# Antibody Fv variants against FeoA

The target is the iron transporter FeoA from Paraclostridium: MSVNKLSIGSSGIVDYIFGENDFTRRLLALGCIEGTKITVKKIAPLGDPIIVNFRGFDIALRKKEAEYIKIK

The starting Fv, numbered sequentially along each chain: VH: QITLKESGPTLVKPTQTLTLTCSFSGFSLSNIYYAVGWIRQPPGKALEWLALIDNLYPDRHTTSLKTRLTISKDTSKNQVVLTMTNMDPVDTATYYCARLNYDVNDDDDPDMIWGQGTTVTVSS VL: ELVLTQPPSVSAAPGQKVTISCSGSSSDFESNYVSWYQQLPGTAPKLLIYDNNVRESGIPDRFSGSKSGTSATLGITGLQTGDEADYYCGTNDDDDDSYVFGGGTELTVL

A model of the two together, with the target as the first chain:
């Protein structure tokens, strides 16, 4: 299951992040790794991007970017 | 008070380029959590999303019109501009701009505020 | 391309409840977030419901949303004559990286 499938207020525990690119490296640098709790805080108007929180950071993710964040 | 107002020609001829301006007040696109989108509505028909500009991602355009649409912003003037090339009678519609709010920290600020719309007729 | 199908019209008397359905043409609809929009006669649309079931700021709780499988539903209880409007559903089309609206439903309050 991926983060882009969570509803507002739902949380997941990160299992892994698929792919090696600038986006995934940025997430890793911010501490989004296996075991990190990630919460969907808001779905932007028109459904994209989604706003997530982990480790106290609010981060905007495109839905297709969030697809690569797999949760347990 | 947040307001948005669409302006531009009300009549264009087929093949001409349409340029619409969204002028807004009460917010600024210097805030990274705000965005502006364009939606149109042909007479008696459904809403159609056209384009979106924000501070976080490359501009987005509906796929079917991608080659015809350009969106740009002038943050200092509080304006967003939509340009649509090669107009056709089927593009006759009311065109709306809307402010979108990505910020999670202000529950009193609505997620979406629409302009009143401007009607554009494409006719010979 | 994702197509959202709504009934063209619904009607009910003041004080009653009405539901408006929105069904998606692809399995991607099942995982997508649905929003609902109200367009009063002669006015711009406004957002009512987003994320399937969350009301926009200032929307009364007699408006509700739900989603199950390939169908989403807007519910309106305690109908008022001022609710007479066109109602649209909308969601992402992830394959086209775009947003789509349903065909709209005209609500008449009789």
């Amino acid at each position: 299951m991926s983060v882009n499938k969570l509803s507002i207020g739902s949380s997941g525990i990160v299992d892994y992040i698929f792919g090696e690119n600038d986006f995934t490296r940025r997430l890793l640098a911010l501490g989004c790794i296996e075991g990190t709790k990630i919460t969907v805080k808001k779905i932007a108007p028109l459904g994209d991007p989604i706003i997530v929180n982990f480790r106290g950071f609010d981060i905007a993710l495109r839905k297709k970017e969030a697809e690569y964040i797999k949760i347990k | 008070q947040i307001t948005l107002k669409e302006s531009g020609p009300t009549l264009v001829k087929p093949t001409q380029t349409l340029t619409l301006t969204c002028s807004f007040s009460g917010f600024s696109l210097s805030n990274i959590y705000y965005a502006v989108g364009w939606i149109r509505q042909p007479p008696g028909k459904a809403l159609e999303w056209l384009a979106l500009i924000d501070n976080l991602y490359p501009d987005r355009h509906t796929t079917s019109l991608k080659t015809r649409l350009t969106i740009s912003k002038d943050t200092s003037k509080n304006q967003v501009v939509l340009t649509m090339t090669n107009m056709d009678p089927v593009d006759t519609a009311t065109y709306y701009c809307a402010r979108l709010n990505y910020d999670v920290n202000d529950d009193d600020d609505p997620d979406m505020i629409w302009g009143q719309g401007t009607t554009v007729t494409v006719s010979s | 391309e994702l197509v959202l199908t709504q009934p063209p019209s619904v009607s009910a008397a003041p004080g009653q409840k009405v539901t408006i359905s929105c069904s998606g043409s692809s399995s991607d609809f099942e995982s997508n977030y649905v929003s609902w929009y109200q367009q009063l006669p002669g006015t711009a649309p406004k957002l009512l419901i987003y994320d399937n079931n969350v009301r926009e700021s200032g929307i009364p709780d007699r408006f509700s949303g739900s989603k199950s499988g390939t169908s989403a539903t807007l519910g309106i209880t305690g109908l008022q004559t001022g609710d007479e409007a066109d109602y649209y559903c909308g969601t992402n089309d992830d394959d086209d990286d775009s947003y789509v609206f349903g065909g709209g439903t005209e609500l008449t309050v009789l």

All structures and binding outcomes here are computed, not measured.

## CDR-H3 and neighboring loops

Consider L to F at position H:52 with D to R at H:111 (H: and L: mark the heavy and light chains; unprefixed residues are the target's). Predicted affinity falls relative to the parent, the best design so far. In the parent, H:L52 grazes L46, while H:D111 forms a salt bridge with K42 and rests on P45. The candidate cannot be placed reliably, so repulsion between arginine and K42 is only a possible cause.

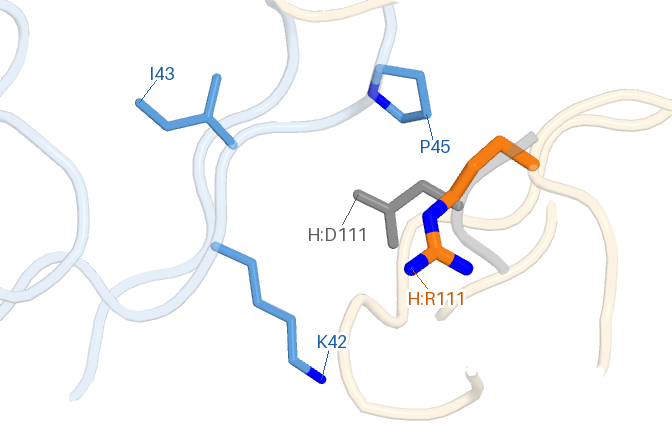
D to R at H:111 near K42, I43 and P45, with the old side chain gray, the new one orange and target residues blue. Dashes in these pictures mark polar contacts in a single prediction; the text counts only contacts that most of the models share.

The modeled complex suggests that D to Y at H:111 alone leaves binding about the same, and the parent stays. Tyrosine gives up the salt bridge but lies against K42, A44 and P45, while CDR-H2 contacts rearrange. Packing can apparently stand in for the charge pair.

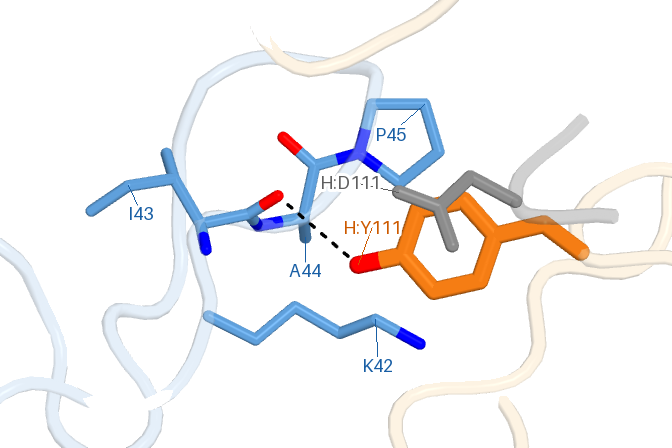
D to Y at H:111, beside K42, A44 and P45.

For D to F at H:111 with D to W at L:97, the predicted change in binding is a large decrease. No dependable structure emerges. The substitutions remove the acids that paired with K42 and with R62 and K64, respectively. Since H:111 tolerates tyrosine, suspicion falls on the tryptophan or the combination.

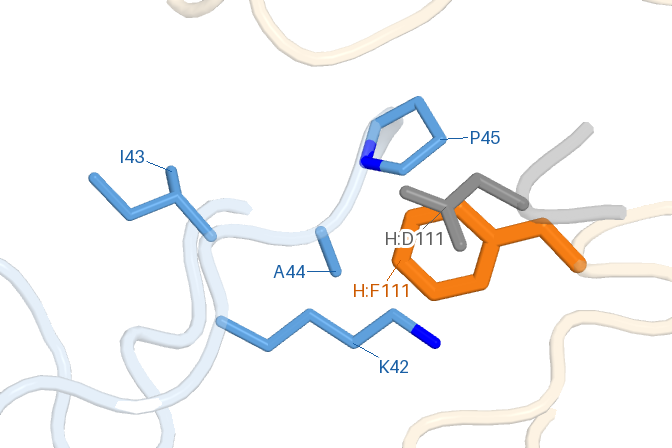
D to F at H:111, beside K42, A44 and P45.

Computationally, the candidate carrying Y to R at H:102 binds less well than the parent. The tyrosine covers A44, P49 and I51. Arginine's placement is uncertain, but a flexible, charged side chain is probably a poor match for this nonpolar patch.

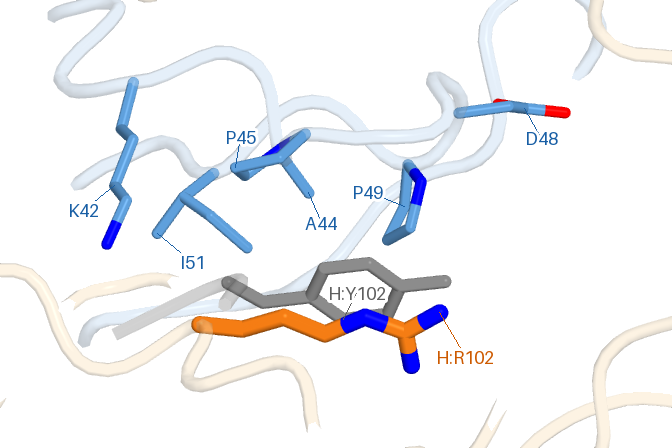
Y to R at H:102, with A44, P49 and I51.

## CDR-L1 and CDR-L2

Next comes N to P at L:32 with V to I at L:54. The predicted verdict is neutral, and neither is kept. L:32 trades a glancing contact with K63 for packing against K5, and L:54, previously without a steady partner, reaches I8. L:S31 loses its own packing on K5, which may offset these additions.

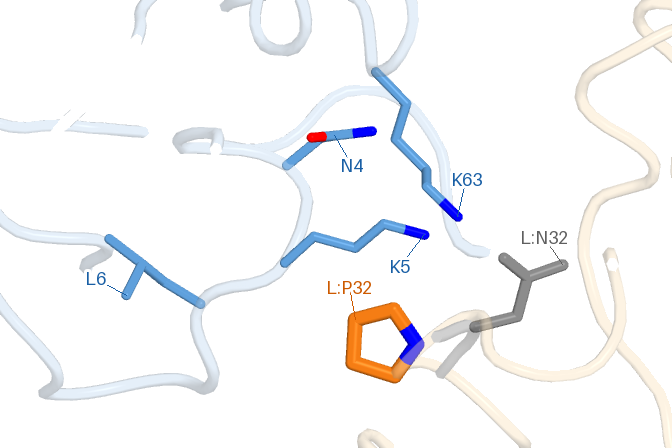
N to P at L:32, near K5 and K63.

## Around the target's A44–P49 loop

Consider D to Y at H:54 with Y to F at H:57. Predicted affinity rises, and this candidate becomes the parent. H:D54 had no stable contact, whereas tyrosine packs against D48 and P49 and hydrogen-bonds to the D48 backbone. H:F57 loses the hydrogen bonds to E65 and the A60 and R62 backbones, but stays against P49, L61 and R62 and adds packing on A60. Replacing an acid with a ring beside acidic D48 plausibly helps, though neither substitution is tested alone.

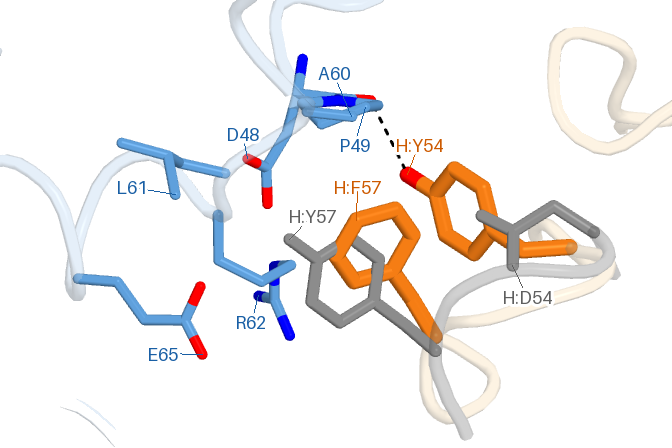
D to Y at H:54 and Y to F at H:57, with D48, P49, A60, R62 and E65.

The model suggests that M to G at H:112 with Y to W at L:33 greatly loosens binding. Glycine abandons methionine's contacts with P45 and L46, and H:L100 and H:Y102 also lose packing on that loop. Tryptophan keeps I43 and reaches N4, G47, I50 and K63, but drops tyrosine's hydrogen bond to the L6 backbone. Uncovering the nonpolar loop is a likely cost, although either substitution could be responsible.

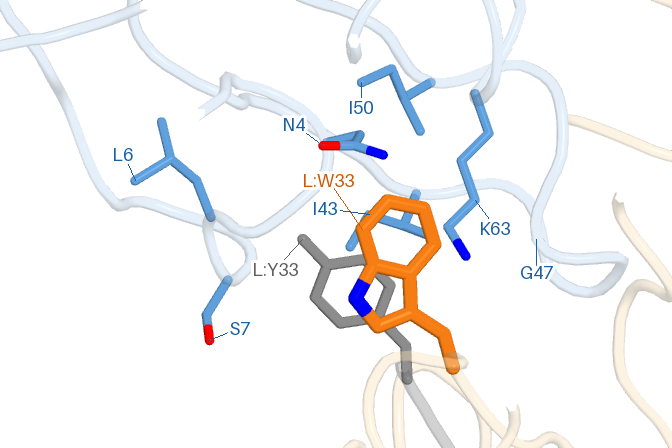
Y to W at L:33, among N4, L6, I43 and K63.

## The target's strands at K41, I51 and D58

For V to P at H:104, the predicted change in binding is an increase, and proline is carried forward. It retains valine's packing on K41 and I51, though not K42, and neighboring H:N105 gains a hydrogen bond to K41. Proline's restricted backbone may hold CDR-H3 in a suitable shape while preserving a nonpolar contact.

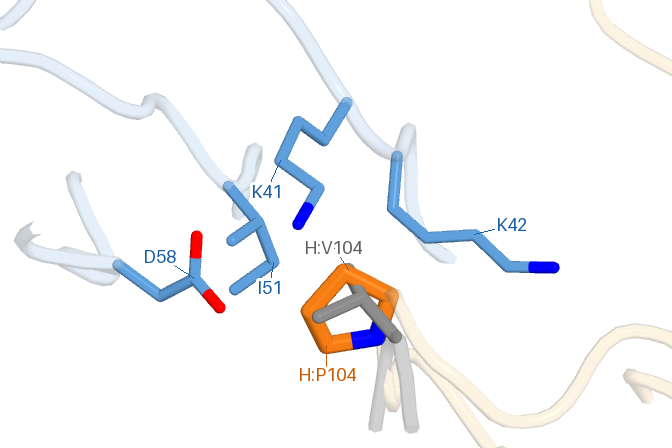
V to P at H:104, with K41, K42 and I51.

Computationally, the candidate with P to S at H:104 binds far less well than its new parent. Serine touches K41 and K42 and hydrogen-bonds to D58, but the I51 contact and the bond from H:N105 to K41 disappear. New hydrogen bonds, which must compete with water, apparently cannot repay the lost packing and rigidity.

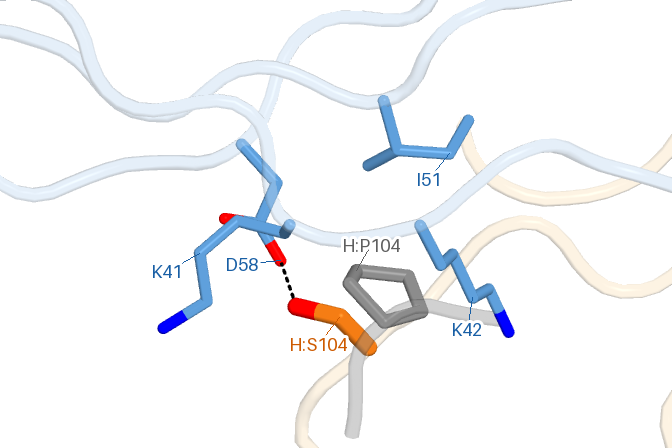
P to S at H:104, with K41, I51 and D58.

F to M at H:57 is paired with N to R at H:105. The computed verdict is neutral, so the parent stays. Methionine holds P49 and R62 but releases A60 and L61. Arginine exchanges the hydrogen bond to K41 for a salt bridge with D58. Gains and losses may simply cancel.

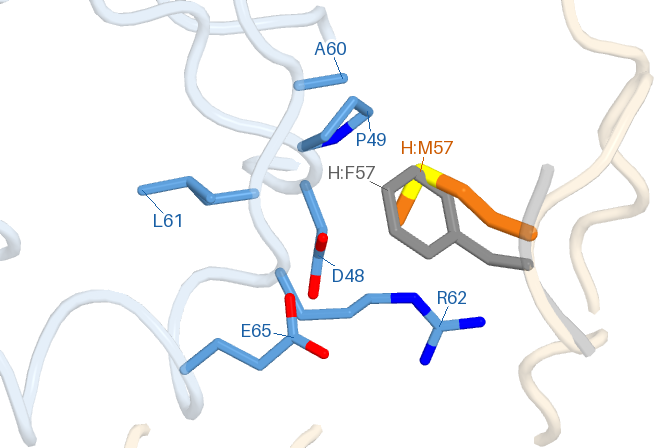
F to M at H:57, with P49, A60, L61 and R62.

Consider L to Y at H:52 with P to N at H:104. Predicted affinity drops sharply. Where leucine only brushed D48, tyrosine hydrogen-bonds to it and packs against P49. Asparagine, however, loses I51 and merely skims K41, K42 and D58. The resemblance to serine suggests that a polar residue at H:104 is costly, without clearing H:Y52.

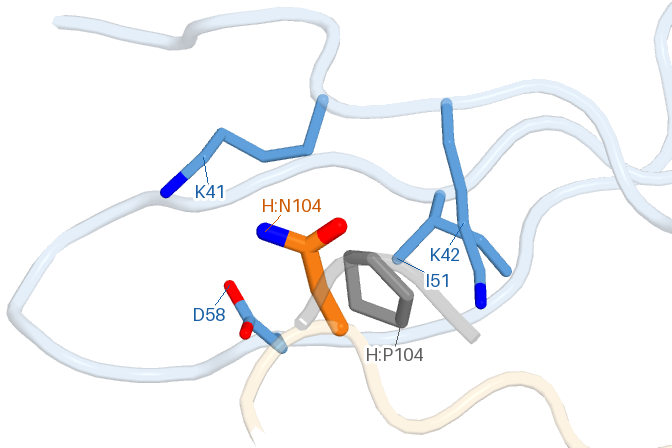
P to N at H:104, with K41, I51 and D58.

## CDR-L2 at I8 and I43

The modeled complex suggests that D to T at L:51 with D to S at L:97 leaves binding essentially unchanged, and neither is kept. Threonine still meets I8 and I43 but loses S7 and the hydrogen bond to the I8 backbone. Serine gives up the R62 salt bridge and K64 contact, yet also removes a negative charge near D48, which may compensate.

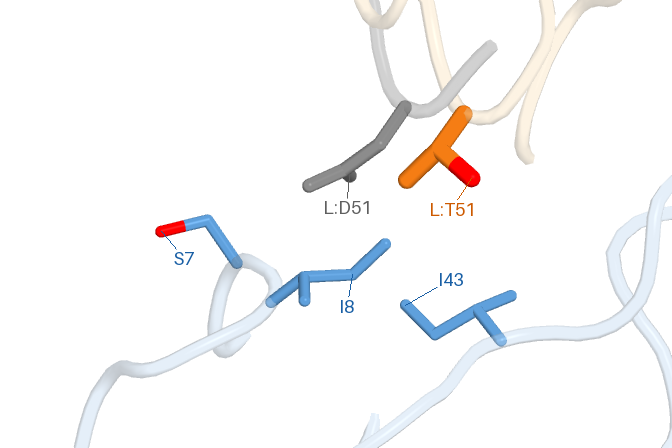
D to T at L:51, beside S7, I8 and I43.

For L to Y at H:100 with D to Y at L:51, predicted binding decreases. H:100 still contacts P45 and L46, but H:M112 loses both. L:Y51 lies against I8 and I43, and its hydrogen bond moves from the backbone of I8 to that of I43. The larger rings may crowd the methionine off the loop.

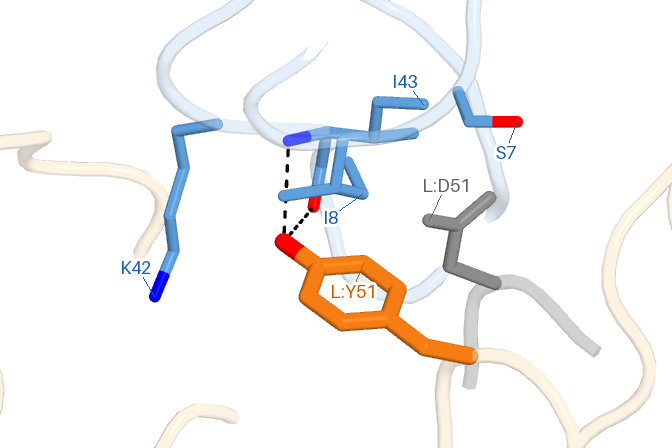
D to Y at L:51, beside I8, K42 and I43.

## CDR-L3, CDR-H1 and CDR-H2

Computationally, the candidate carrying F to Y at H:57 and N to W at L:92 binds more favorably, and it becomes the parent. Tryptophan replaces asparagine's hydrogen bond to the G47 backbone with broader packing across G47, D48 and K63. The Fv shifts on the target: H:Y57 now meets R26 instead of P49 and A60–R62, and H:Y33 gains a hydrogen bond to D58. The broad indole ring may drive the gain, but it cannot be separated from the other substitution or the shift.

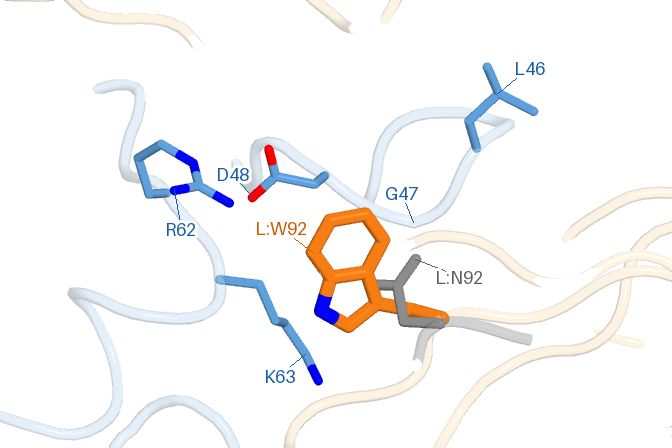
N to W at L:92, with G47, D48 and K63.

I to D at H:32 is paired with Y to N at H:33. The predicted verdict is neutral, and the parent stays. H:32 remains at the fringe near A60, while asparagine loses tyrosine's packing on I51 and D58 and its hydrogen bond to D58. The contacts do not explain why this costs so little.

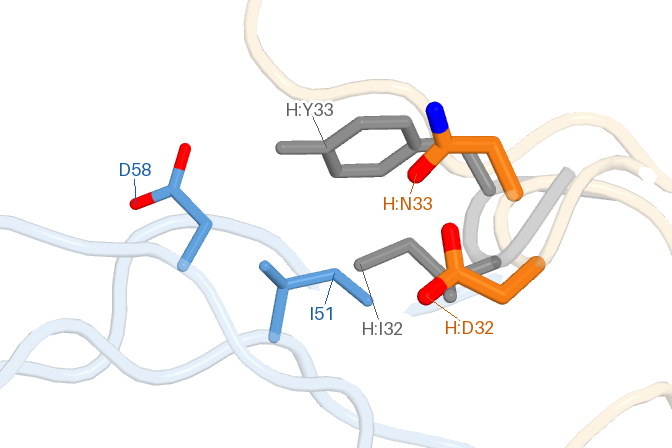
I to D at H:32 and Y to N at H:33, near I51 and D58.

Consider L to I at H:52 with Y to K at L:99. Predicted affinity is much lower. Isoleucine keeps L46 but loses D48. Lysine, like tyrosine, touches L46 and adds a hydrogen bond to its backbone, but H:Y33 and H:Y54 lose contacts. Like charges also draw together, H:R60 with R62 and L:D97 with D48. Burying a charge against nonpolar L46 may contribute to the loss.

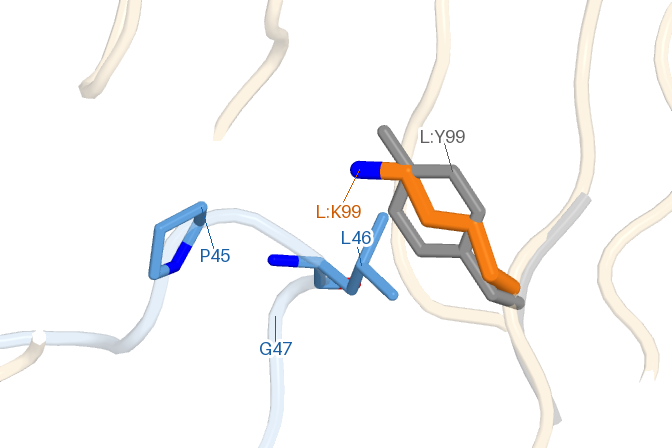
Y to K at L:99, beside P45, L46 and G47.

## The whole interface

The best design overall is: VH: QITLKESGPTLVKPTQTLTLTCSFSGFSLSNIYYAVGWIRQPPGKALEWLALIYNLYPDRHTTSLKTRLTISKDTSKNQVVLTMTNMDPVDTATYYCARLNYDPNDDDDPDMIWGQGTTVTVSS VL: ELVLTQPPSVSAAPGQKVTISCSGSSSDFESNYVSWYQQLPGTAPKLLIYDNNVRESGIPDRFSGSKSGTSATLGITGLQTGDEADYYCGTWDDDDDSYVFGGGTELTVL

It carries D to Y at H:54, V to P at H:104 and N to W at L:92, with H:57 back at its original tyrosine. It is predicted to bind far better than the start, and its interface is modeled with confidence.

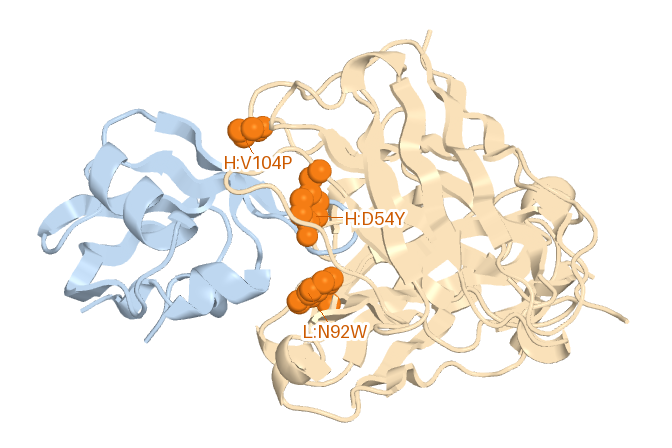
The final complex, with FeoA pale blue, the Fv pale orange and side chains that differ from the start as orange spheres.

The predictions favor enclosing FeoA's A44–P49 loop in nonpolar and aromatic side chains. H:L100, H:M112 and L:Y99 cover the P45–L46 segment, H:Y102 spans A44, P49 and I51, and H:Y54 and L:W92 bring rings to the region around D48. Much of this evidence comes from paired substitutions. The clearest single-position preference is for a compact nonpolar residue at H:104 against K41 and I51, with proline the best of those tried.

Around this core, H:D111, L:D94 and L:D97 pair with the target's basic residues, although tyrosine serves about as well at H:111. H:32, H:33, L:32 and L:54 appear tolerant. The predictions disfavor polar residues at H:104 and arginine at H:102 and, less certainly, glycine at H:112, lysine at L:99, arginine at H:111 and extra bulk at H:100, L:51 or L:97. They favor keeping the core packing over trading it for another hydrogen bond.